# Fitting an antibody to an Imm45 family immunity protein

How does a binder grip a surface that mixes greasy side chains, charges of both signs and exposed backbone? Burying hydrophobic groups is generally favorable, but polar groups stripped of water need new partners. That is the problem posed by this site on a bacterial Imm45 family immunity protein.

Target sequence: MTANNELVYKSNLKHTLGGDGNRRNAGIEPKDSLKLLIMKLIDHIEKYISRGTVFRLPATWPYEEQVDFMVFETQDDERPYGLIVSSGYKAGLILVKLPAECSLIETRGLSTQWIIDNWAKWIYPECDVSDVYVLERYIATPVD

Starting antibody Fv: VH: DVQLQESGPSLVKPSQTLSLTCSVTGDFNEYAPYSWIRKFPGNRLEYMGYVDYETDAEYNPSLKSRISITRDTSKNQYYLDLNSVTTEDTATYYCANHFLRYWGQGTLVTVSA VL: DIVLTQSPATLSVTPGNSVSLSCRASQSVSRRLHWYQQKSHESPRLLIKYDSKLASGIPSRFRGRGRGTRFRLSINSVETEDFGMYFCQQSSKFPLTFGGGTKLEIK

Every statement about binding here comes from a computed assessment of a predicted structure, with nothing measured. HC and LC mark the binder's heavy and light chains, numbered sequentially along each chain. Each trial is compared with the parent sequence, the best design up to that point.

## The hydrophobic strand and the aromatic contacts

Q: HC Glu54 only grazes target Leu93, while LC Ser91 hydrogen bonds to target Thr60 and the Trp61 backbone. What follows from HC p.Glu54Val with LC p.Ser91Ala?

A: Predicted binding is improved, and both replacements enter the parent sequence. HC Val54 rests against target Leu93; LC Ala91 loses the hydroxyl bond but keeps the backbone bonds. Valine plausibly suits a leucine neighbor better than glutamate does, though neither replacement is isolated.

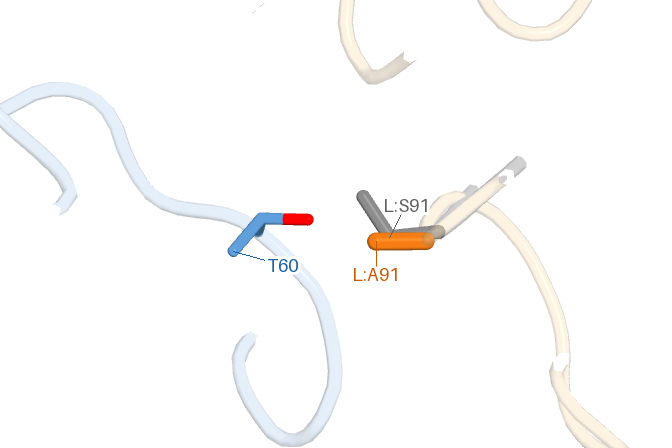
LC p.Ser91Ala beside target Thr60, with the old side chain gray, the new one orange and target residues blue. Here and below, any dashes link polar atoms that lie close in one sampled model; a bond that most other predictions lack is treated as absent in the text.

Q: HC Phe28 has no steady target contact in the model of this parent sequence. What does HC p.Phe28Leu do?

A: Predicted binding is essentially unchanged, so phenylalanine stays. The leucine touches target Trp122 and its backbone bonds to Arg79, but phenylalanine does the same in the starting design, so leucine probably adds nothing new.

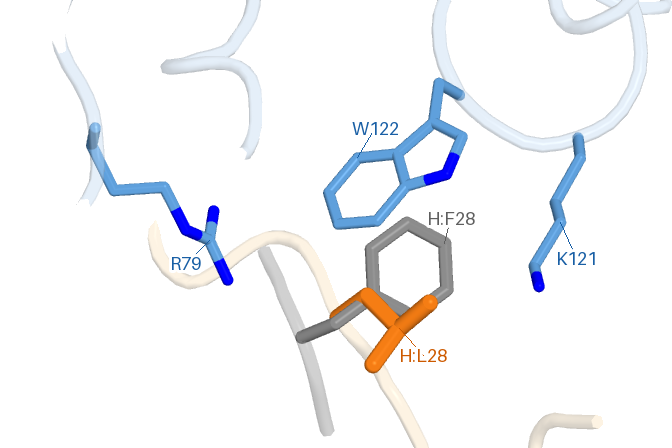
HC p.Phe28Leu with target Arg79, Lys121 and Trp122.

Q: HC Phe99 lies against target Tyr124, Pro125 and Glu126. How does adding a hydroxyl, through HC p.Phe99Tyr, play out?

A: The predicted effect is neutral, and the replacement is set aside. Tyrosine keeps the same neighbors, suggesting that the shared ring does the work.

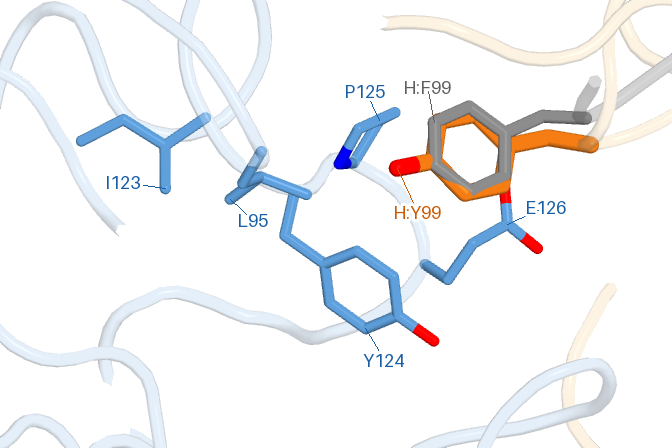
HC p.Phe99Tyr with target Tyr124, Pro125 and Glu126.

## Around target Thr60 and Trp61

Q: LC Tyr50 hydrogen bonds to the backbone of target Ala59. What happens with LC p.Tyr50Glu?

A: It performs about equally in silico and is not kept. The glutamate bonds to target Thr60 and HC Arg101 pairs with target Glu126, while LC Ala91 loses its bond to target Thr60. Gains and losses may cancel.

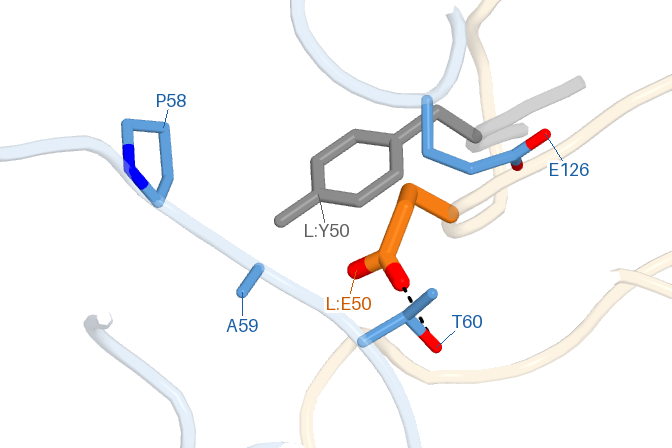
LC p.Tyr50Glu with target Ala59, Thr60 and Glu126.

Q: LC Phe94 leans on target Trp61. What should we expect from LC p.Phe94Gly?

A: This design is expected to be a stronger binder and becomes the parent sequence. Glycine hardly reaches target Trp61, but HC Tyr50 now meets target Pro62 and HC Glu58 forms a salt bridge with target Lys90. LC Ala91 trades its bond to target Thr60 for packing. Removing the ring may let the neighboring loops settle closer.

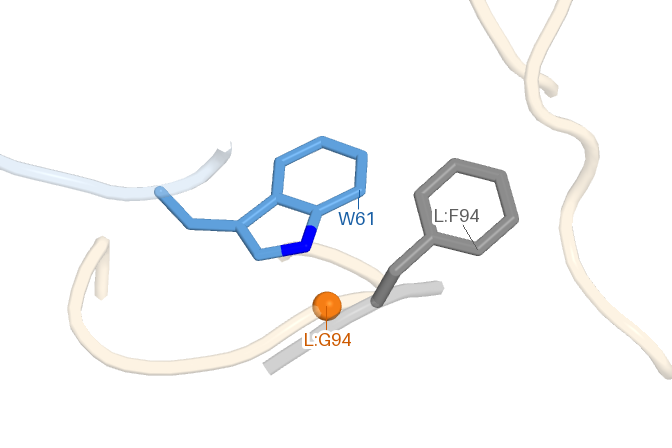
LC p.Phe94Gly beside target Trp61.

## The target strand and the charged rim

Q: HC Tyr53 covers target Leu93 and Ile94 and bonds to the Ile94 backbone; LC Lys93 skims target Trp61. How do HC p.Tyr53Arg and LC p.Lys93Thr fare together?

A: The pair underperforms in silico and is dropped. The arginine finds no steady contact, HC Val54 leaves target Leu93, and the threonine remains peripheral. Losing the tyrosine's fit is the likelier cause, although the effects are not separated.

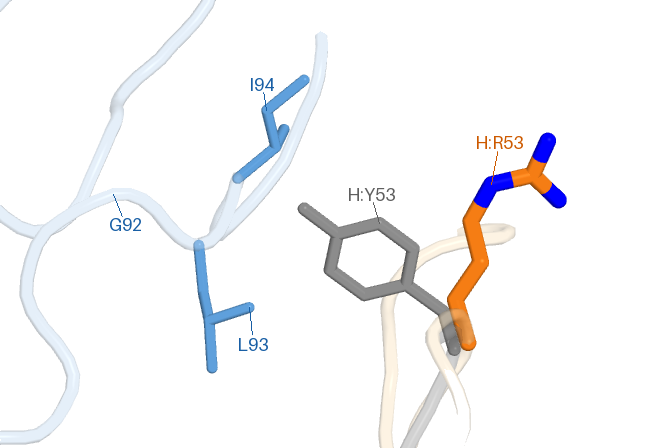
HC p.Tyr53Arg with target Gly92, Leu93 and Ile94.

Q: HC Asn29 bonds to the backbone of target Leu95 and touches Val96; LC Ser30 brushes target Glu65. What comes of HC p.Asn29Ile with LC p.Ser30Tyr?

A: Predicted binding is sharply reduced, so the parent sequence stands. Isoleucine makes no lasting contact, the tyrosine stays marginal, and HC Phe28 loses its backbone bond to target Arg79. A hydrocarbon side chain cannot replace the amide's hydrogen bond, which may explain much of the pair's result.

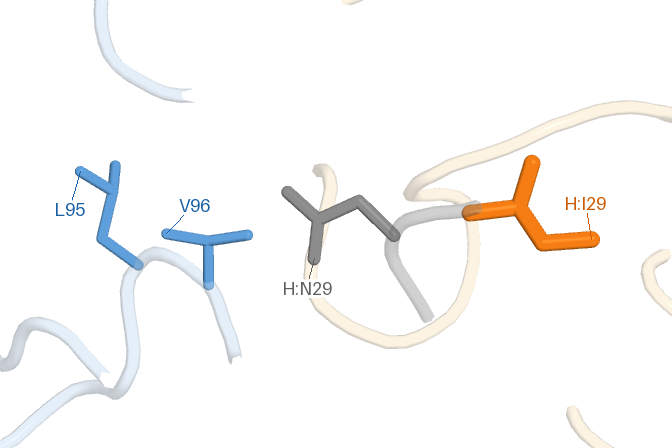
HC p.Asn29Ile with target Leu95 and Val96.

Q: HC Glu58 touches target Trp61 and pairs with Lys90. What if HC p.Glu58Ile accompanies HC p.Asn29Tyr, which replaces the asparagine beside target Leu95 and Val96?

A: The predicted effect is strongly negative, and neither is kept. HC Ile58 retains target Trp61 without the salt bridge, HC Tyr29 has no stable partner, and the bond to target Arg79 goes again. Tyrosine may be too large to bond where asparagine does, but either replacement could contribute.

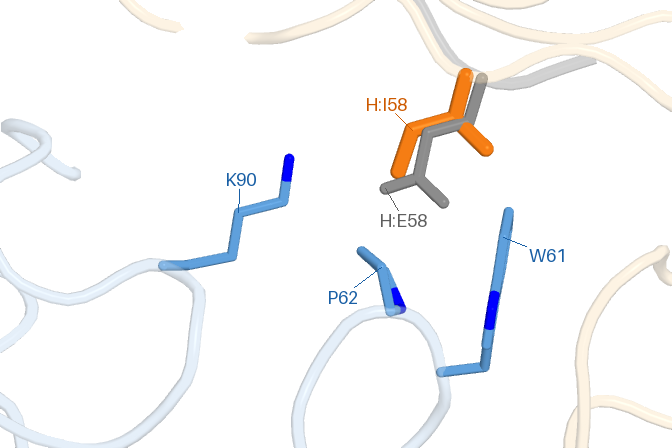
HC p.Glu58Ile with target Trp61, Pro62 and Lys90.

Q: LC Lys49, in the framework, bonds to the backbone of target Pro125; LC Ser92 scarcely meets target Trp61. What do LC p.Lys49Phe and LC p.Ser92Arg bring?

A: Predicted binding stays about level, and the pair is not adopted. The phenylalanine lies against target Glu126, while LC Arg92 and LC Arg32 form salt bridges with target Glu65. These may merely offset the lost hydrogen bond and the cost of shedding water.

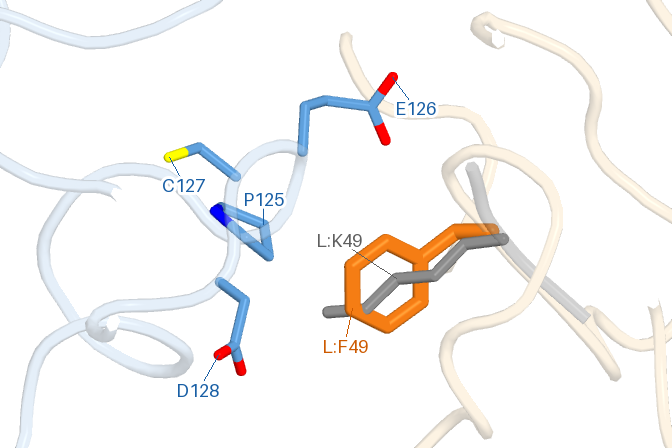
LC p.Lys49Phe with target Pro125, Glu126 and Asp128.

Q: HC Tyr31 contacts target Ile94 and Lys97, hydrogen bonding to the latter; LC Lys53 pairs with target Asp128 and Asp131. Where do HC p.Tyr31Gln and LC p.Lys53Tyr lead?

A: The design is expected to be a much weaker binder and is discarded. The glutamine touches target Val96 and Lys97 and bonds to the Lys97 backbone, but LC Tyr53 holds nothing steadily, and HC Asn29 loses its contacts. Lost charge pairing, a disturbed HC loop, or both could be responsible.

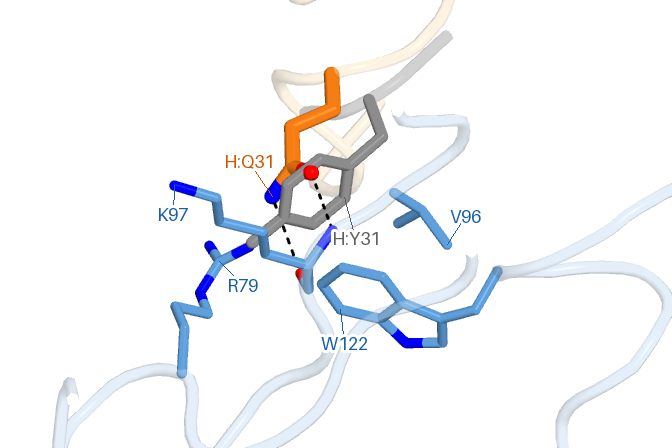
HC p.Tyr31Gln with target Arg79, Val96, Lys97 and Trp122, the old binder laid onto the new pose.

Q: HC Glu58 sits against target Trp61 and pairs with Lys90. What does reversing its charge through HC p.Glu58Arg do?

A: The predicted effect is about neutral, so glutamate remains. Arginine contacts target Trp61 and Tyr89 despite the like charge of Lys90, which gains HC Asp52 as a partner. That compensation may make the original salt bridge dispensable.

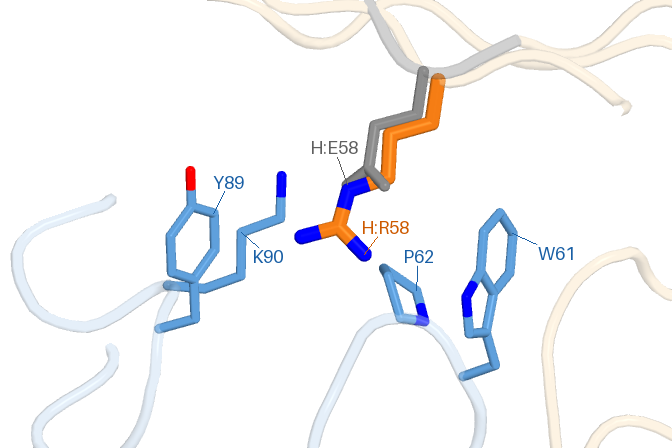
HC p.Glu58Arg with target Trp61, Tyr89 and Lys90.

## The target's aromatic patches and their neighbors

Q: HC Phe99 spans target Tyr124, Pro125 and Glu126, while LC Tyr50 now only skirts target Pro58 and Glu126. What results from HC p.Phe99Gln with LC p.Tyr50Lys?

A: The pair underperforms by a wide margin in silico and is left behind. Glutamine keeps target Pro125 and Glu126 but loses Tyr124, and lysine bonds to the Glu126 backbone. HC Phe28 also releases target Arg79. Lost aromatic packing is one plausible contributor.

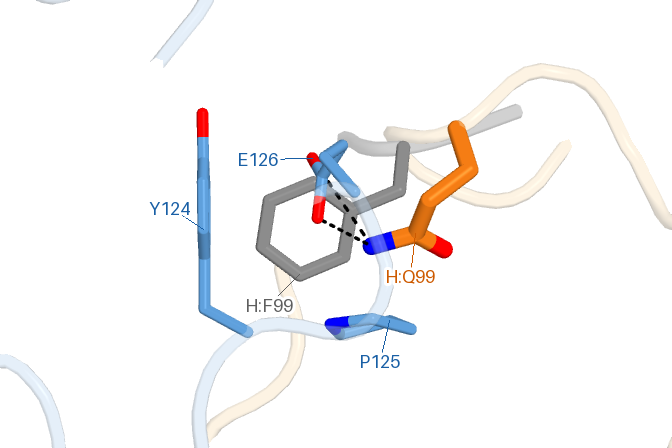
HC p.Phe99Gln with target Tyr124, Pro125 and Glu126.

Q: In this parent sequence, HC Phe28 touches target Lys121 and Trp122, and its backbone bonds to Arg79. How does HC p.Phe28Met compare?

A: It roughly matches the parent sequence in silico and is not retained. Methionine keeps the backbone bond and the contact with target Trp122, so a ring seems optional here.

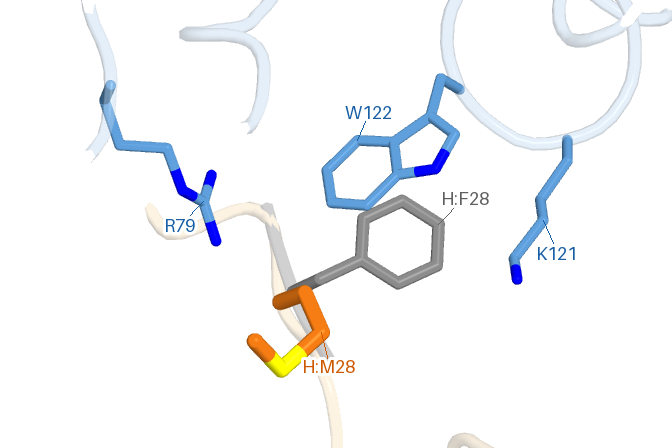
HC p.Phe28Met with target Arg79, Lys121 and Trp122.

Q: LC Arg32 bonds to the backbones of target Ala59 and Glu65 and lies along Thr60 and Glu65. What is the effect of LC p.Arg32Glu?

A: Predicted binding is reduced, and arginine stays. The glutamate touches and bonds to target Thr60 but gives up Ala59 and Glu65, and LC His34 loses a bond to target Glu126. A shorter, negative side chain cannot donate to backbone carbonyls and probably suits this acidic neighborhood poorly.

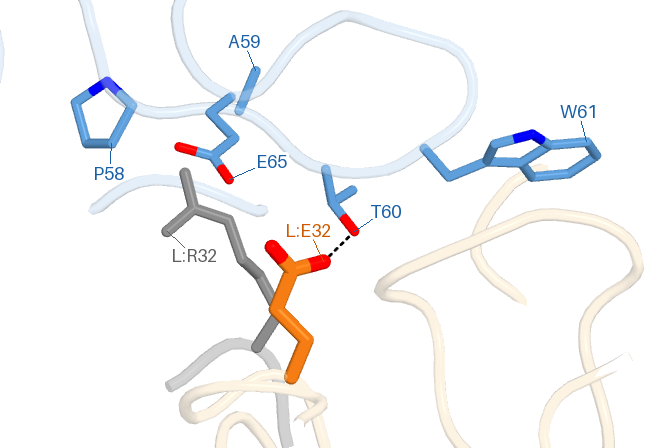
LC p.Arg32Glu with target Ala59, Thr60 and Glu65.

Q: HC Tyr50 presses against target Trp61 and Pro62 and hydrogen bonds to Lys90. What happens with HC p.Tyr50Gly?

A: The predicted effect is large and negative, so tyrosine is retained. Glycine makes no steady contact, although HC Asp52 picks up target Lys90. This ring appears to supply packing that its neighbors cannot make up.

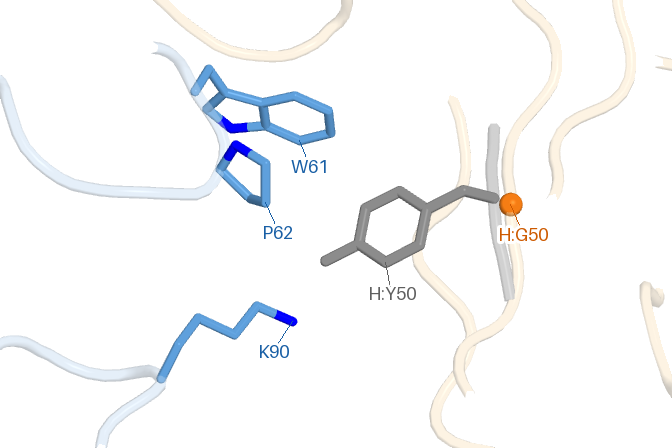
HC p.Tyr50Gly with target Trp61, Pro62 and Lys90.

Q: What does HC p.Phe99Gln do alone, replacing the ring that meets target Tyr124, Pro125 and Glu126?

A: The design is expected to be a weaker binder and is not kept. Contact with target Tyr124 disappears again, supporting a role for the ring. The drop is smaller than with LC p.Tyr50Lys included, suggesting that the lysine adds a penalty in that pairing.

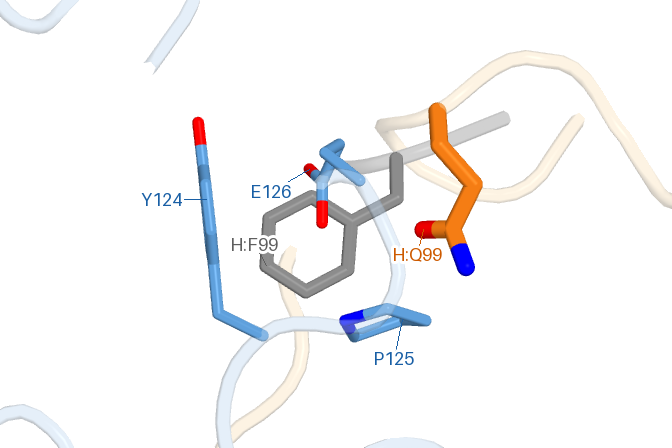
HC p.Phe99Gln beside target Tyr124, Pro125 and Glu126.

Q: HC Phe28 engages target Arg79, Lys121 and Trp122, while LC Ser92 lies at the fringe of target Trp61. What about HC p.Phe28Tyr with LC p.Ser92Trp?

A: Predicted binding is about the same, and the parent sequence stands. Tyrosine reproduces the phenylalanine's contacts, tryptophan reaches target Glu65, and LC Lys49 pairs with target Asp128. The contacts do not explain why these additions bring no gain.

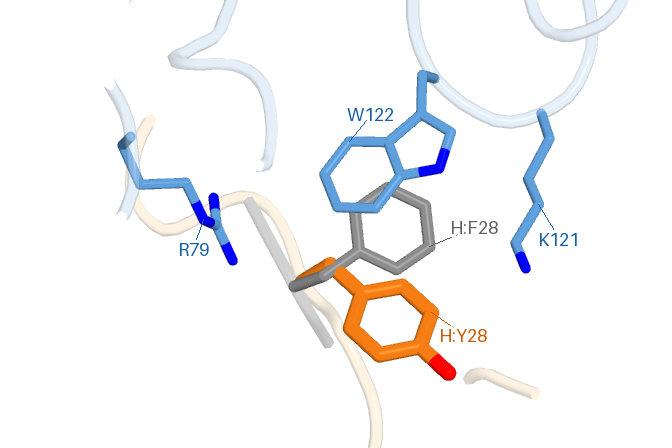
HC p.Phe28Tyr with target Arg79, Lys121 and Trp122.

## The whole interface

The best design carries HC p.Glu54Val, LC p.Ser91Ala and LC p.Phe94Gly. It far outperforms the starting design in silico, and its interface is predicted with confidence.

Its sequence: VH: DVQLQESGPSLVKPSQTLSLTCSVTGDFNEYAPYSWIRKFPGNRLEYMGYVDYVTDAEYNPSLKSRISITRDTSKNQYYLDLNSVTTEDTATYYCANHFLRYWGQGTLVTVSA VL: DIVLTQSPATLSVTPGNSVSLSCRASQSVSRRLHWYQQKSHESPRLLIKYDSKLASGIPSRFRGRGRGTRFRLSINSVETEDFGMYFCQQASKGPLTFGGGTKLEIK

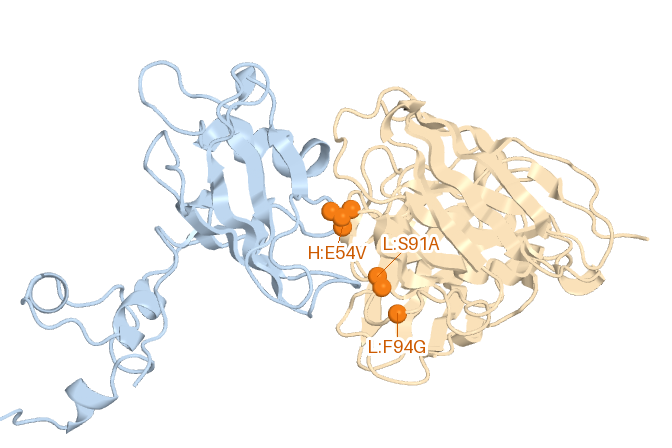
The final complex, with the target pale blue, the binder pale orange and side chains that differ from the start as orange spheres.

What does this target want? The predictions most clearly favor HC Tyr50 against target Trp61 and Pro62, an aromatic ring at HC 99 against target Tyr124, and a long, positive hydrogen bond donor at LC 32 near target Ala59 and Glu65. At LC 94 they prefer glycine to phenylalanine, so touching the target does not by itself make a ring useful.

Paired replacements give less certain support for HC Asn29 bonding to the target backbone, tyrosines at HC 31 and HC 53 around target Ile94, and LC Lys53 facing target Asp128 and Asp131. Small hydrophobic residues at HC 54 and LC 91 are favored as a pair. There is more freedom at HC 28, which accepts several bulky, largely nonpolar side chains, and at HC 58, which accepts either charge.

The predictions discourage stripping the rings from HC 50 or HC 99, placing an acid at LC 32 and, probably, exchanging the small amide at HC 29 for bulk. Extra contacts at the rim, as tried at LC 92, show no predicted benefit.